A leucine flanked by a proline and a tyrosine sits on a helix of the target, a DUF2200 domain-containing protein. The site around it mixes nonpolar side chains with lysines and arginines.

Target sequence: MTKPKIYTMTFASVYPLYIQKAERKNRTQAEVDEIIYWLTGYDEKGLQQQLAQKVTMETFFEEAPNFNENAQLIKGVICGYRVEEIEDPLMQKIRYLDKLIDELAKGKAMEKILRT

The starting design is a 66-residue minibinder: SAAEDEAIIARYLNLMNAILEEGRRRVAAGEADEDDSNFMGLGMSADELADRLFDDVFSYFYQVPQ

Computed backbone of the complex, before any changes:
């Protein structure tokens, strides 16, 4: 078992960190949720079900109803790594979310975060 | 263990929230400006400190065990 620790942590344990990162920069939980919906295809019911079931990060992304093909337009560095260069598909999906939340926290407009 | 890792996240979240609340309290009380860059003598704002703690938590959990 050589998985990163983040793969087996619950999404419910990580989700509050994303919310806190956004809110301390005067962004909202609704904006964080909208990013999640855009990236993964979850809706409010699906997201709340996965939170309540305490699914792992791995399961959360595996069960994403419609992972957005426009995620391929996400480029740049998060925590010292270029997201477009990450080889492991699961790690890349997690880092896409990290990158988008970082952009939200840095004040980027939602229409620029949600790539089209 | 996963339970211990989740407890670590909860402790960091509580610490980050406490830092931010103390920063807001100081501004509201007139003890600091909103852009105070030397929170509690640390040479950075409360917000910058919270940013660093967030990055430290995430760096820990993205490591691949050797």
């Amino acid at each position: 078992m050589t998985k990163p620790k983040i793969y087996t942590m619950t999404f419910a344990s990580v989700y509050p960190l994303y919310i806190q990162k956004a809110e301390r920069k005067n962004r909202t939980q609704a904006e964080v949720d909208e990013i999640i919906y855009w990236l993964t295809g979850y809706d409010e019911k699906g997201l709340q079900q996965q939170l309540a079931q305490k699914v792992t990060m791995e399961t959360f992304f595996e069960e994403a109803p419609n992972f957005n093909e426009n995620a391929q337009l996400i480029k740049g560095v998060i925590c010292g790594y270029r997201v477009e260069e990450i080889e492991d598909p699961l790690m890349q999906k997690i880092r896409y979310l990290d990158k988008l939340i970082d952009e939200l926290a840095k004040g980027k407009a939602m229409e620029k975060i949600l790539r089209t | 263990s996963a339970a211990e890792d989740e407890a670590i996240i909860a402790r960091y979240l509580n610490l980050m929230n406490a830092i931010l609340e103390e920063g807001r309290r100081r501004v509201a009380a007139g003890e600091a400006d909103e852009d105070d860059s030397n929170f509690m003598g640390l040479g950075m704002s409360a917000d910058e400190l919270a940013d660093r703690l967030f990055d430290d938590v995430f760096s820990y959990f993205y490591q691949v065990p050797q």

Every structure and binding outcome described here is a computational prediction, and none is a measurement. Each step alters the current lead, the best design up to that point, and is compared with it.

## Step 1: Position 20

The binder's first helix receives arginine in place of Leu20, whose contacts are unknown because the starting design cannot be placed reliably on the target. In predicted binding, the variant is on par with the current lead and is not kept. It too lacks a dependable placement, so no structural explanation is available.

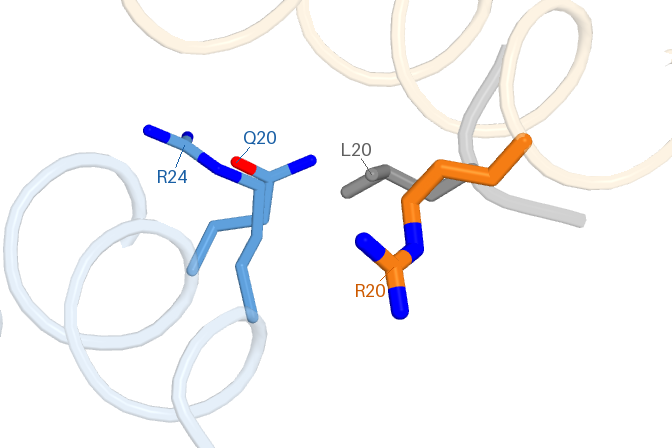
Arginine (orange) in place of Leu20 (gray), with target Gln20 and Arg24 in blue. Only one of the repeated predictions is pictured each time, with dashes for its possible hydrogen bonds; the text goes by what most predictions agree on, which may be fewer bonds.

## Step 2: Positions 54 and 60

The second helix takes histidine in place of Phe54 and arginine in place of Tyr60, neither of which has assignable contacts. The computed outcome is an improvement, and the variant becomes the current lead.

His54 rests against target Leu17 and Lys21, while Arg60 finds no lasting partner. A polar ring plausibly suits this boundary between a nonpolar and a charged side chain, although the effects of the two replacements cannot be separated.

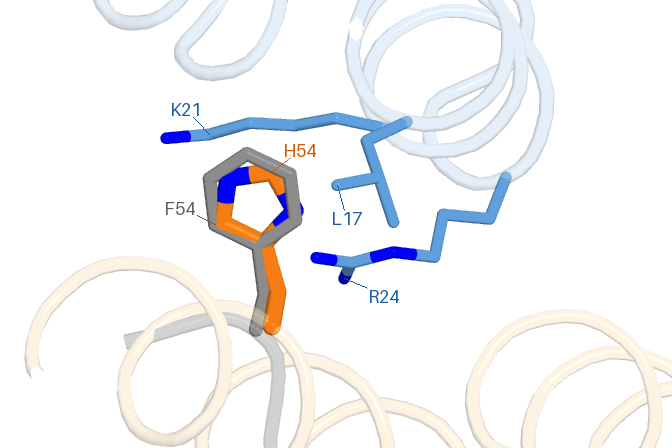
Histidine in place of Phe54, with target Leu17, Lys21 and Arg24.

## Step 3: Positions 5 and 13

The first helix receives proline in place of Asp5, which forms a salt bridge with target Lys5, and tyrosine in place of Leu13, which lies against target Pro16, Leu17 and Gln20. Predicted binding decreases, and both are set aside.

Tyr13 keeps the leucine's partners, while Pro5 exchanges the salt bridge for contact with target Met9. The lost charge pair and proline's tendency to disrupt helices are possible causes, but the tyrosine may also contribute.

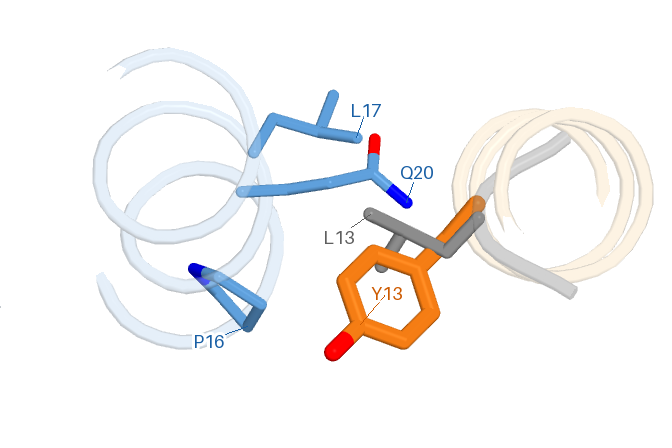
Tyrosine in place of Leu13, with target Pro16, Leu17 and Gln20.

## Step 4: Positions 13 and 54

Tyrosine in place of Leu13 is now paired with leucine in place of His54. Both outgoing residues touch target Leu17, from different helices. Relative to the current lead, the pair lowers predicted affinity and is dropped.

The binder no longer has a reliable placement. Tyr13 is common to this decline and the previous one, yet the designs with Phe54 also lack a placement, so either replacement could be responsible.

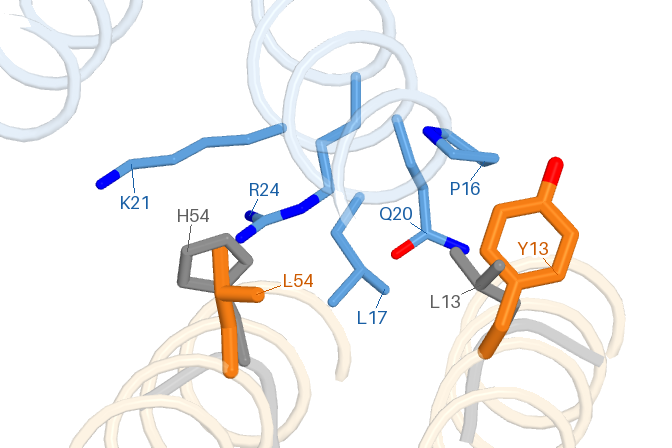
Tyrosine in place of Leu13 and leucine in place of His54, with target Pro16, Leu17, Gln20, Lys21 and Arg24.

## Step 5: Position 47

The second helix takes threonine in place of Asp47, which forms salt bridges with target Arg24 and Lys25. The design is then expected to bind more tightly, and it becomes the current lead.

Thr47 packs against the same residues without pairing charges. The contacts do not readily explain the gain, though threonine's methyl group may suit the aliphatic stems of these side chains.

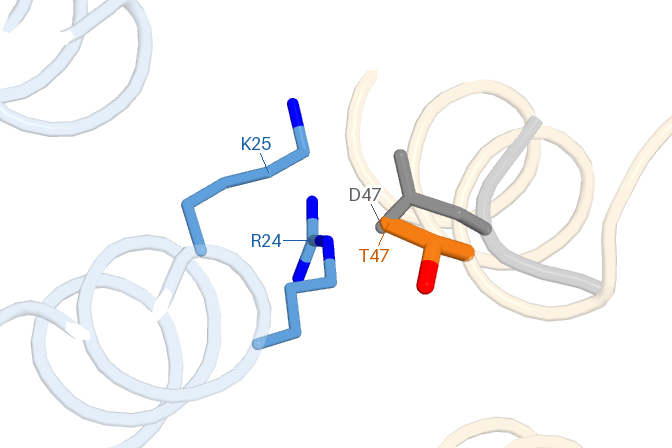
Threonine in place of Asp47, with target Arg24 and Lys25.

## Step 6: Position 57

Leucine is put in place of Val57, a second-helix residue touching target Leu17. The variant is predicted to be superior to the current lead and succeeds it.

Leu57 keeps that contact, while binder Phe61 now also reaches target Leu17 and binder His54 reaches target Arg24. Leucine is longer than valine and more at home in a helix, which may help this stretch settle against the target.

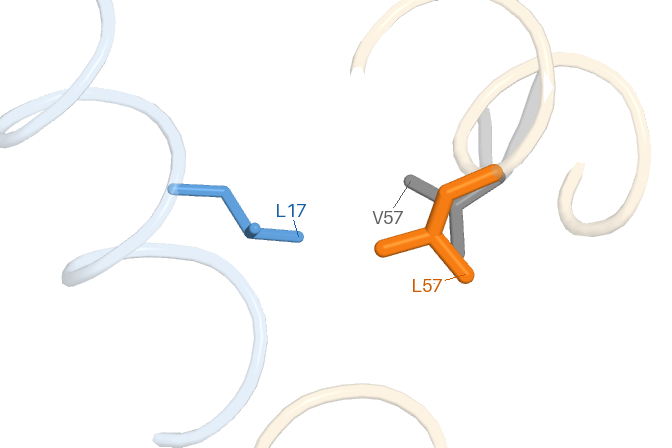
Leucine in place of Val57, with target Leu17.

## Step 7: Isoleucine at position 58

The second helix receives isoleucine in place of Phe58, whose ring lies against target Val14, Leu17 and Tyr18. The modelled result is a decline in binding, so Phe58 stays.

Ile58 only grazes target Leu17. Its shorter, branched side chain probably cannot reach across this largely nonpolar patch.

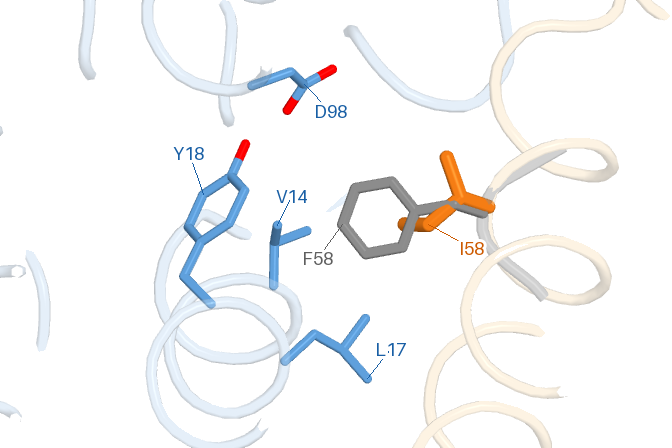
Isoleucine in place of Phe58, with target Val14, Leu17, Tyr18 and Asp98.

## Step 8: Position 9

The first helix takes methionine in place of Ile9, which contacts target Ser13 and Leu17. Computed binding shows a large decrease, and the replacement is discarded.

The methionine extends to target Met9, Val14 and Leu17. Binder Glu6 gains hydrogen bonds to target Thr10 and Ser13, but the contacts gained in step 6 disappear. A long side chain here may shift how the helices sit on the target.

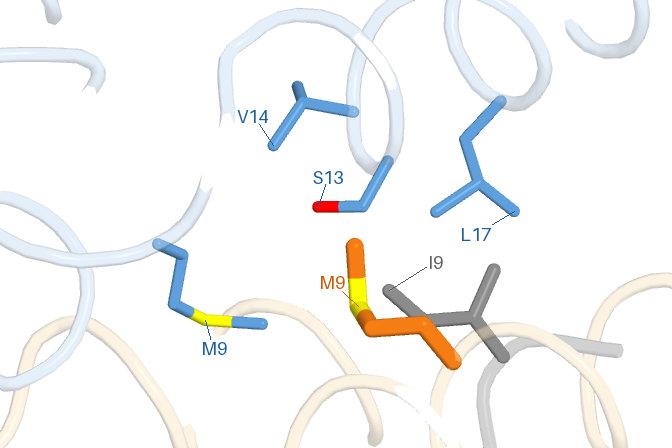
Methionine in place of binder Ile9, with target Met9, Ser13, Val14 and Leu17.

## Step 9: Position 62

Glutamine is put in place of Tyr62, which ends the second helix, packs against target Ile6, Met91, Ile94 and Arg95, and hydrogen-bonds to target Asp98. The design becomes a far weaker predicted binder, and Tyr62 is retained.

Gln62 hydrogen-bonds to target Arg95 and Asp98 but reaches neither Met91 nor Ile94, and binder Gln63 loses its backbone hydrogen bond with target Lys5. Polar bonds apparently cannot make up for the ring's nonpolar packing.

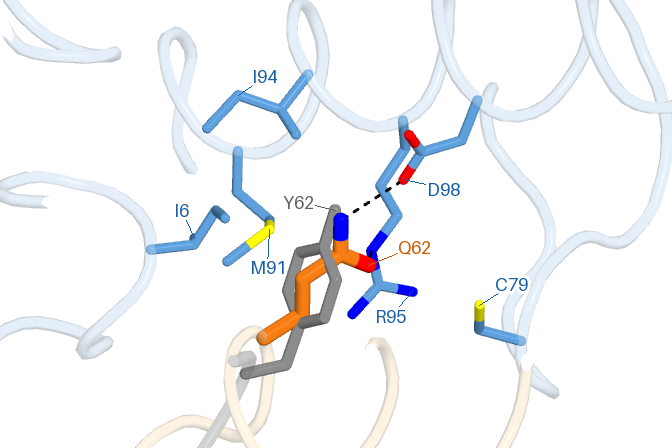
Glutamine in place of Tyr62, with target Ile6, Cys79, Met91, Ile94, Arg95 and Asp98.

## Step 10: Positions 54 and 61

The second helix receives methionine in place of His54, which touches target Leu17, Lys21 and Arg24, and leucine in place of Phe61, which touches target Ile6, Met9 and Leu17. The variant is predicted to be inferior to the current lead and is not kept.

Met54 retains the histidine's partners. Leu61 preserves the backbone hydrogen bonds with target Lys5 and Ile6 but falls short of Leu17, and binder Phe58 loses target Val14. Thinner packing or the loss of a polar ring could account for the result.

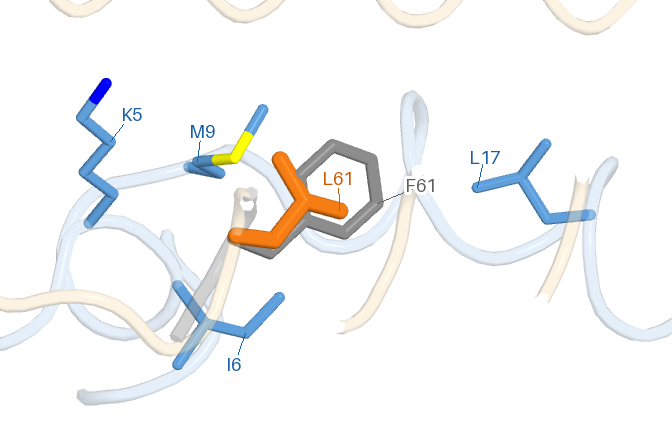
Leucine in place of Phe61, with target Lys5, Ile6, Met9 and Leu17.

## Step 11: Position 20 again

The first helix takes isoleucine in place of Leu20, which leans on target Arg24. Predicted affinity remains near baseline, and the current lead stands. Ile20 touches the same arginine, suggesting that either isomer serves.

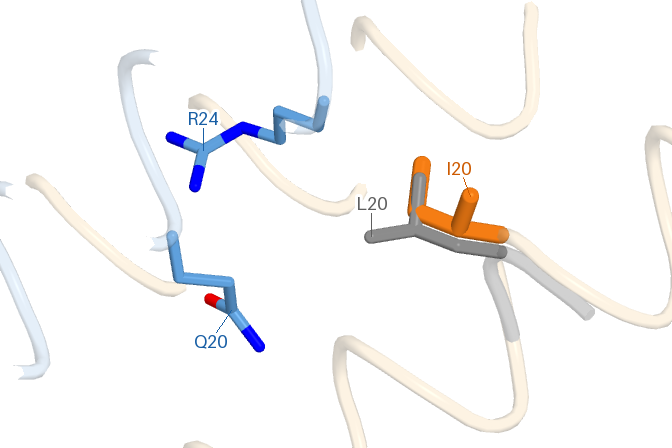
Isoleucine in place of Leu20, with target Gln20 and Arg24.

## Step 12: Tyrosine at position 58

Tyrosine in place of Phe58 adds a hydroxyl to the ring that meets target Val14, Leu17 and Tyr18. The design is expected to bind more weakly and is set aside.

Tyr58 hydrogen-bonds to target Tyr18 and Asp98 but leaves Leu17. The new bonds may not repay the lost packing and the cost of stripping water from the hydroxyl.

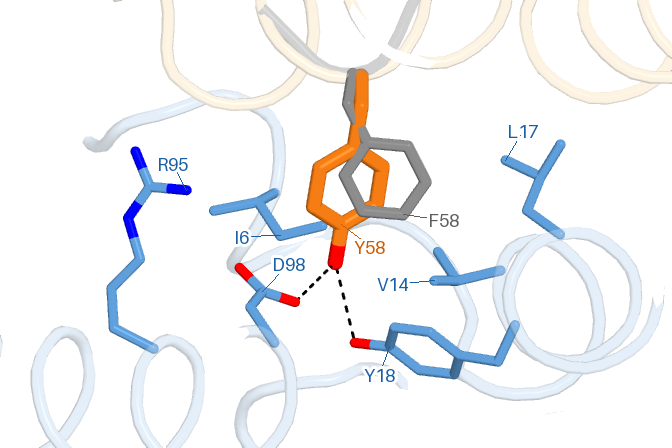
Tyrosine in place of Phe58, with target Ile6, Val14, Leu17, Tyr18, Arg95 and Asp98.

## Step 13: Positions 17 and 54

The binder receives leucine in place of Asn17, which hydrogen-bonds from the first helix to target Gln20, and aspartate in place of His54, which touches target Leu17, Lys21 and Arg24. The predicted outcome is a steep decline, and neither is kept.

The new leucine meets target Leu17 but gives up the hydrogen bond. Asp54 forms salt bridges with target Lys21 and Arg24 while losing Leu17. Charge pairing may be a poor substitute for the ring's packing, although neither replacement is tested alone.

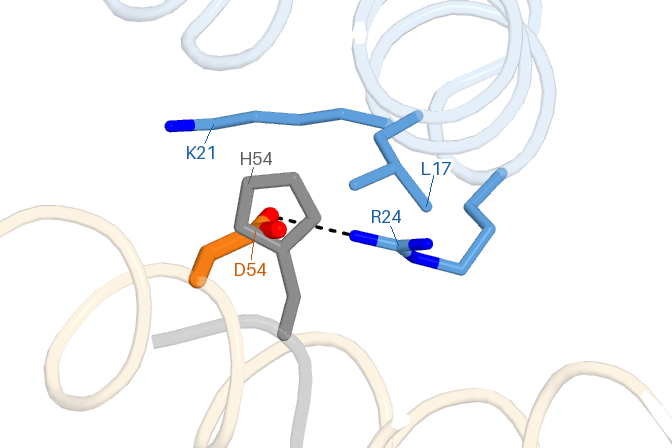
Aspartate in place of His54, with target Leu17, Lys21 and Arg24.

## Step 14: Positions 9 and 60

Alanine is put in place of Ile9, which contacts target Ser13 and Leu17, and histidine in place of Arg60, which only brushes target Lys5. Computed binding increases, and both pass into the current lead.

Ala9 makes only faint contact, while His60 packs against target Lys5. Binder Ala2, Asp5 and Glu6 gain packing with target Thr8, Lys5 and Met9, respectively, although the contacts gained in step 6 are lost. A small residue at position 9 may let the first helix approach more closely, which would fit step 8, but His60 could equally be responsible.

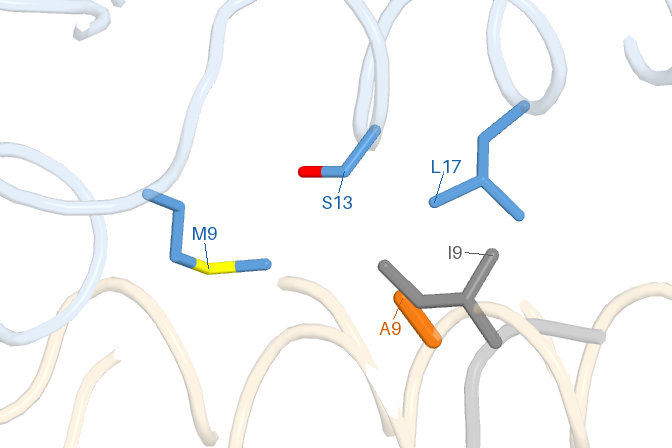
Alanine in place of binder Ile9, with target Met9, Ser13 and Leu17.

## Step 15: Aspartate at position 58

The binder takes aspartate in place of Phe58, which still rests on target Val14, Leu17 and Tyr18. Against the current lead, this sharply lowers predicted affinity and is discarded.

Asp58 leaves that patch, touches target Cys79 and forms a salt bridge with target Arg95, close to the negative charge of target Asp98. Lost packing and repulsion probably outweigh the salt bridge.

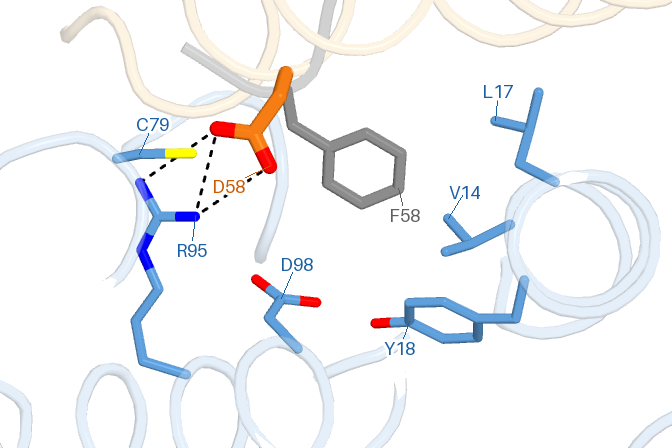
Aspartate in place of Phe58, with target Val14, Leu17, Tyr18, Cys79, Arg95 and Asp98.

## Step 16: Methionine at position 58

Methionine in place of Phe58 presents a flexible chain to the same patch. The design is predicted to bind about as tightly as before, so Phe58 remains.

Met58 lightly touches target Ile6, Val14, Leu17, Tyr18, Cys79 and Asp98. A long nonpolar chain with diffuse contacts can apparently stand in for the ring.

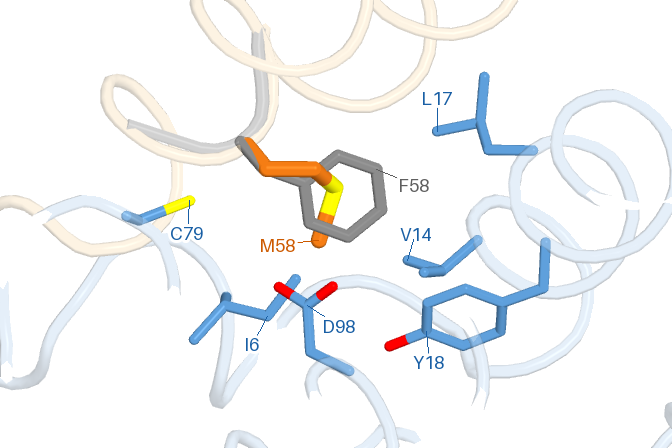
Methionine in place of Phe58, with target Ile6, Val14, Leu17, Tyr18, Cys79 and Asp98.

## Step 17: Position 17

Valine is put in place of Asn17, a hydrogen-bonding partner of target Gln20. Modelled binding is on par with the current lead, which is retained.

Val17 scarcely reaches that glutamine, and neighbouring binder residues also lose interactions with it. These interactions therefore seem to contribute little.

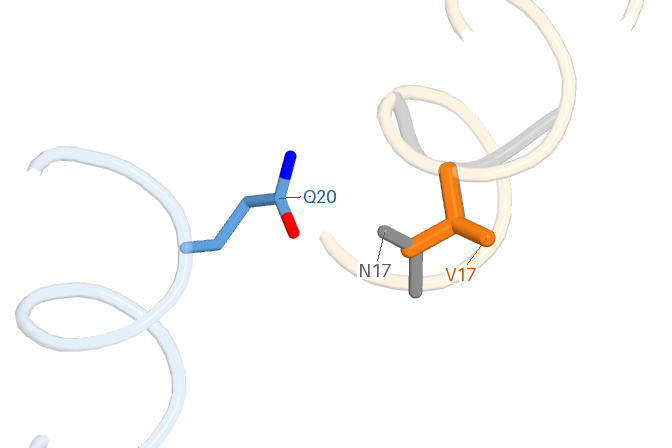
Valine in place of Asn17, with target Gln20.

## The best design and what the target favors

The best design is that of step 14: SAAEDEAIAARYLNLMNAILEEGRRRVAAGEADEDDSNFMGLGMSATELADRLHDDLFSHFYQVPQ

It differs from the start by Ala9, Thr47, His54, Leu57 and His60. It is predicted to bind far better, through an interface modelled with confidence.

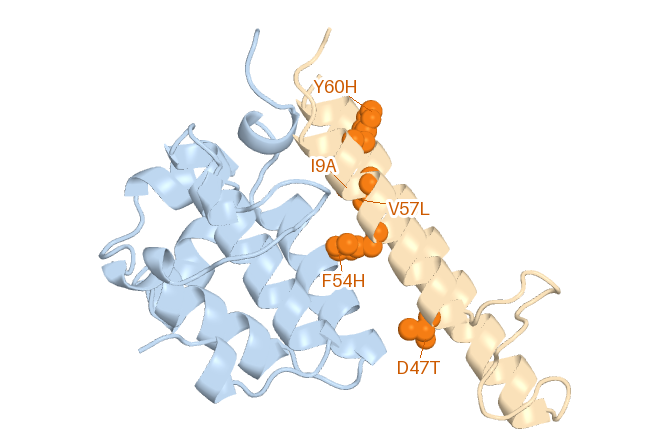
The final complex, with the target in pale blue, the binder in pale orange and the side chains that differ from the start as orange spheres.

The predictions favor an interface carried largely by the binder's second helix, with His54, Leu57 and Phe58 gathered around target Leu17. Position 58 calls for a nonpolar side chain with reach, such as phenylalanine or methionine, and position 62 favors tyrosine, whose ring extends to target Met91 and Ile94. Histidine at 54 and phenylalanine at 61 are supported only by paired replacements. Beside target Arg24 and Lys25, threonine is preferred to aspartate at 47, while binder Asp51 supplies salt bridges.

On the first helix, the predictions favor alanine at 9, tested together with histidine at 60, and tolerate some variation at 17 and 20. They argue against methionine at 9, glutamine at 62, and isoleucine, tyrosine or aspartate at 58. More broadly, they disfavor giving up nonpolar packing at the centre of this site for added hydrogen bonds or salt bridges.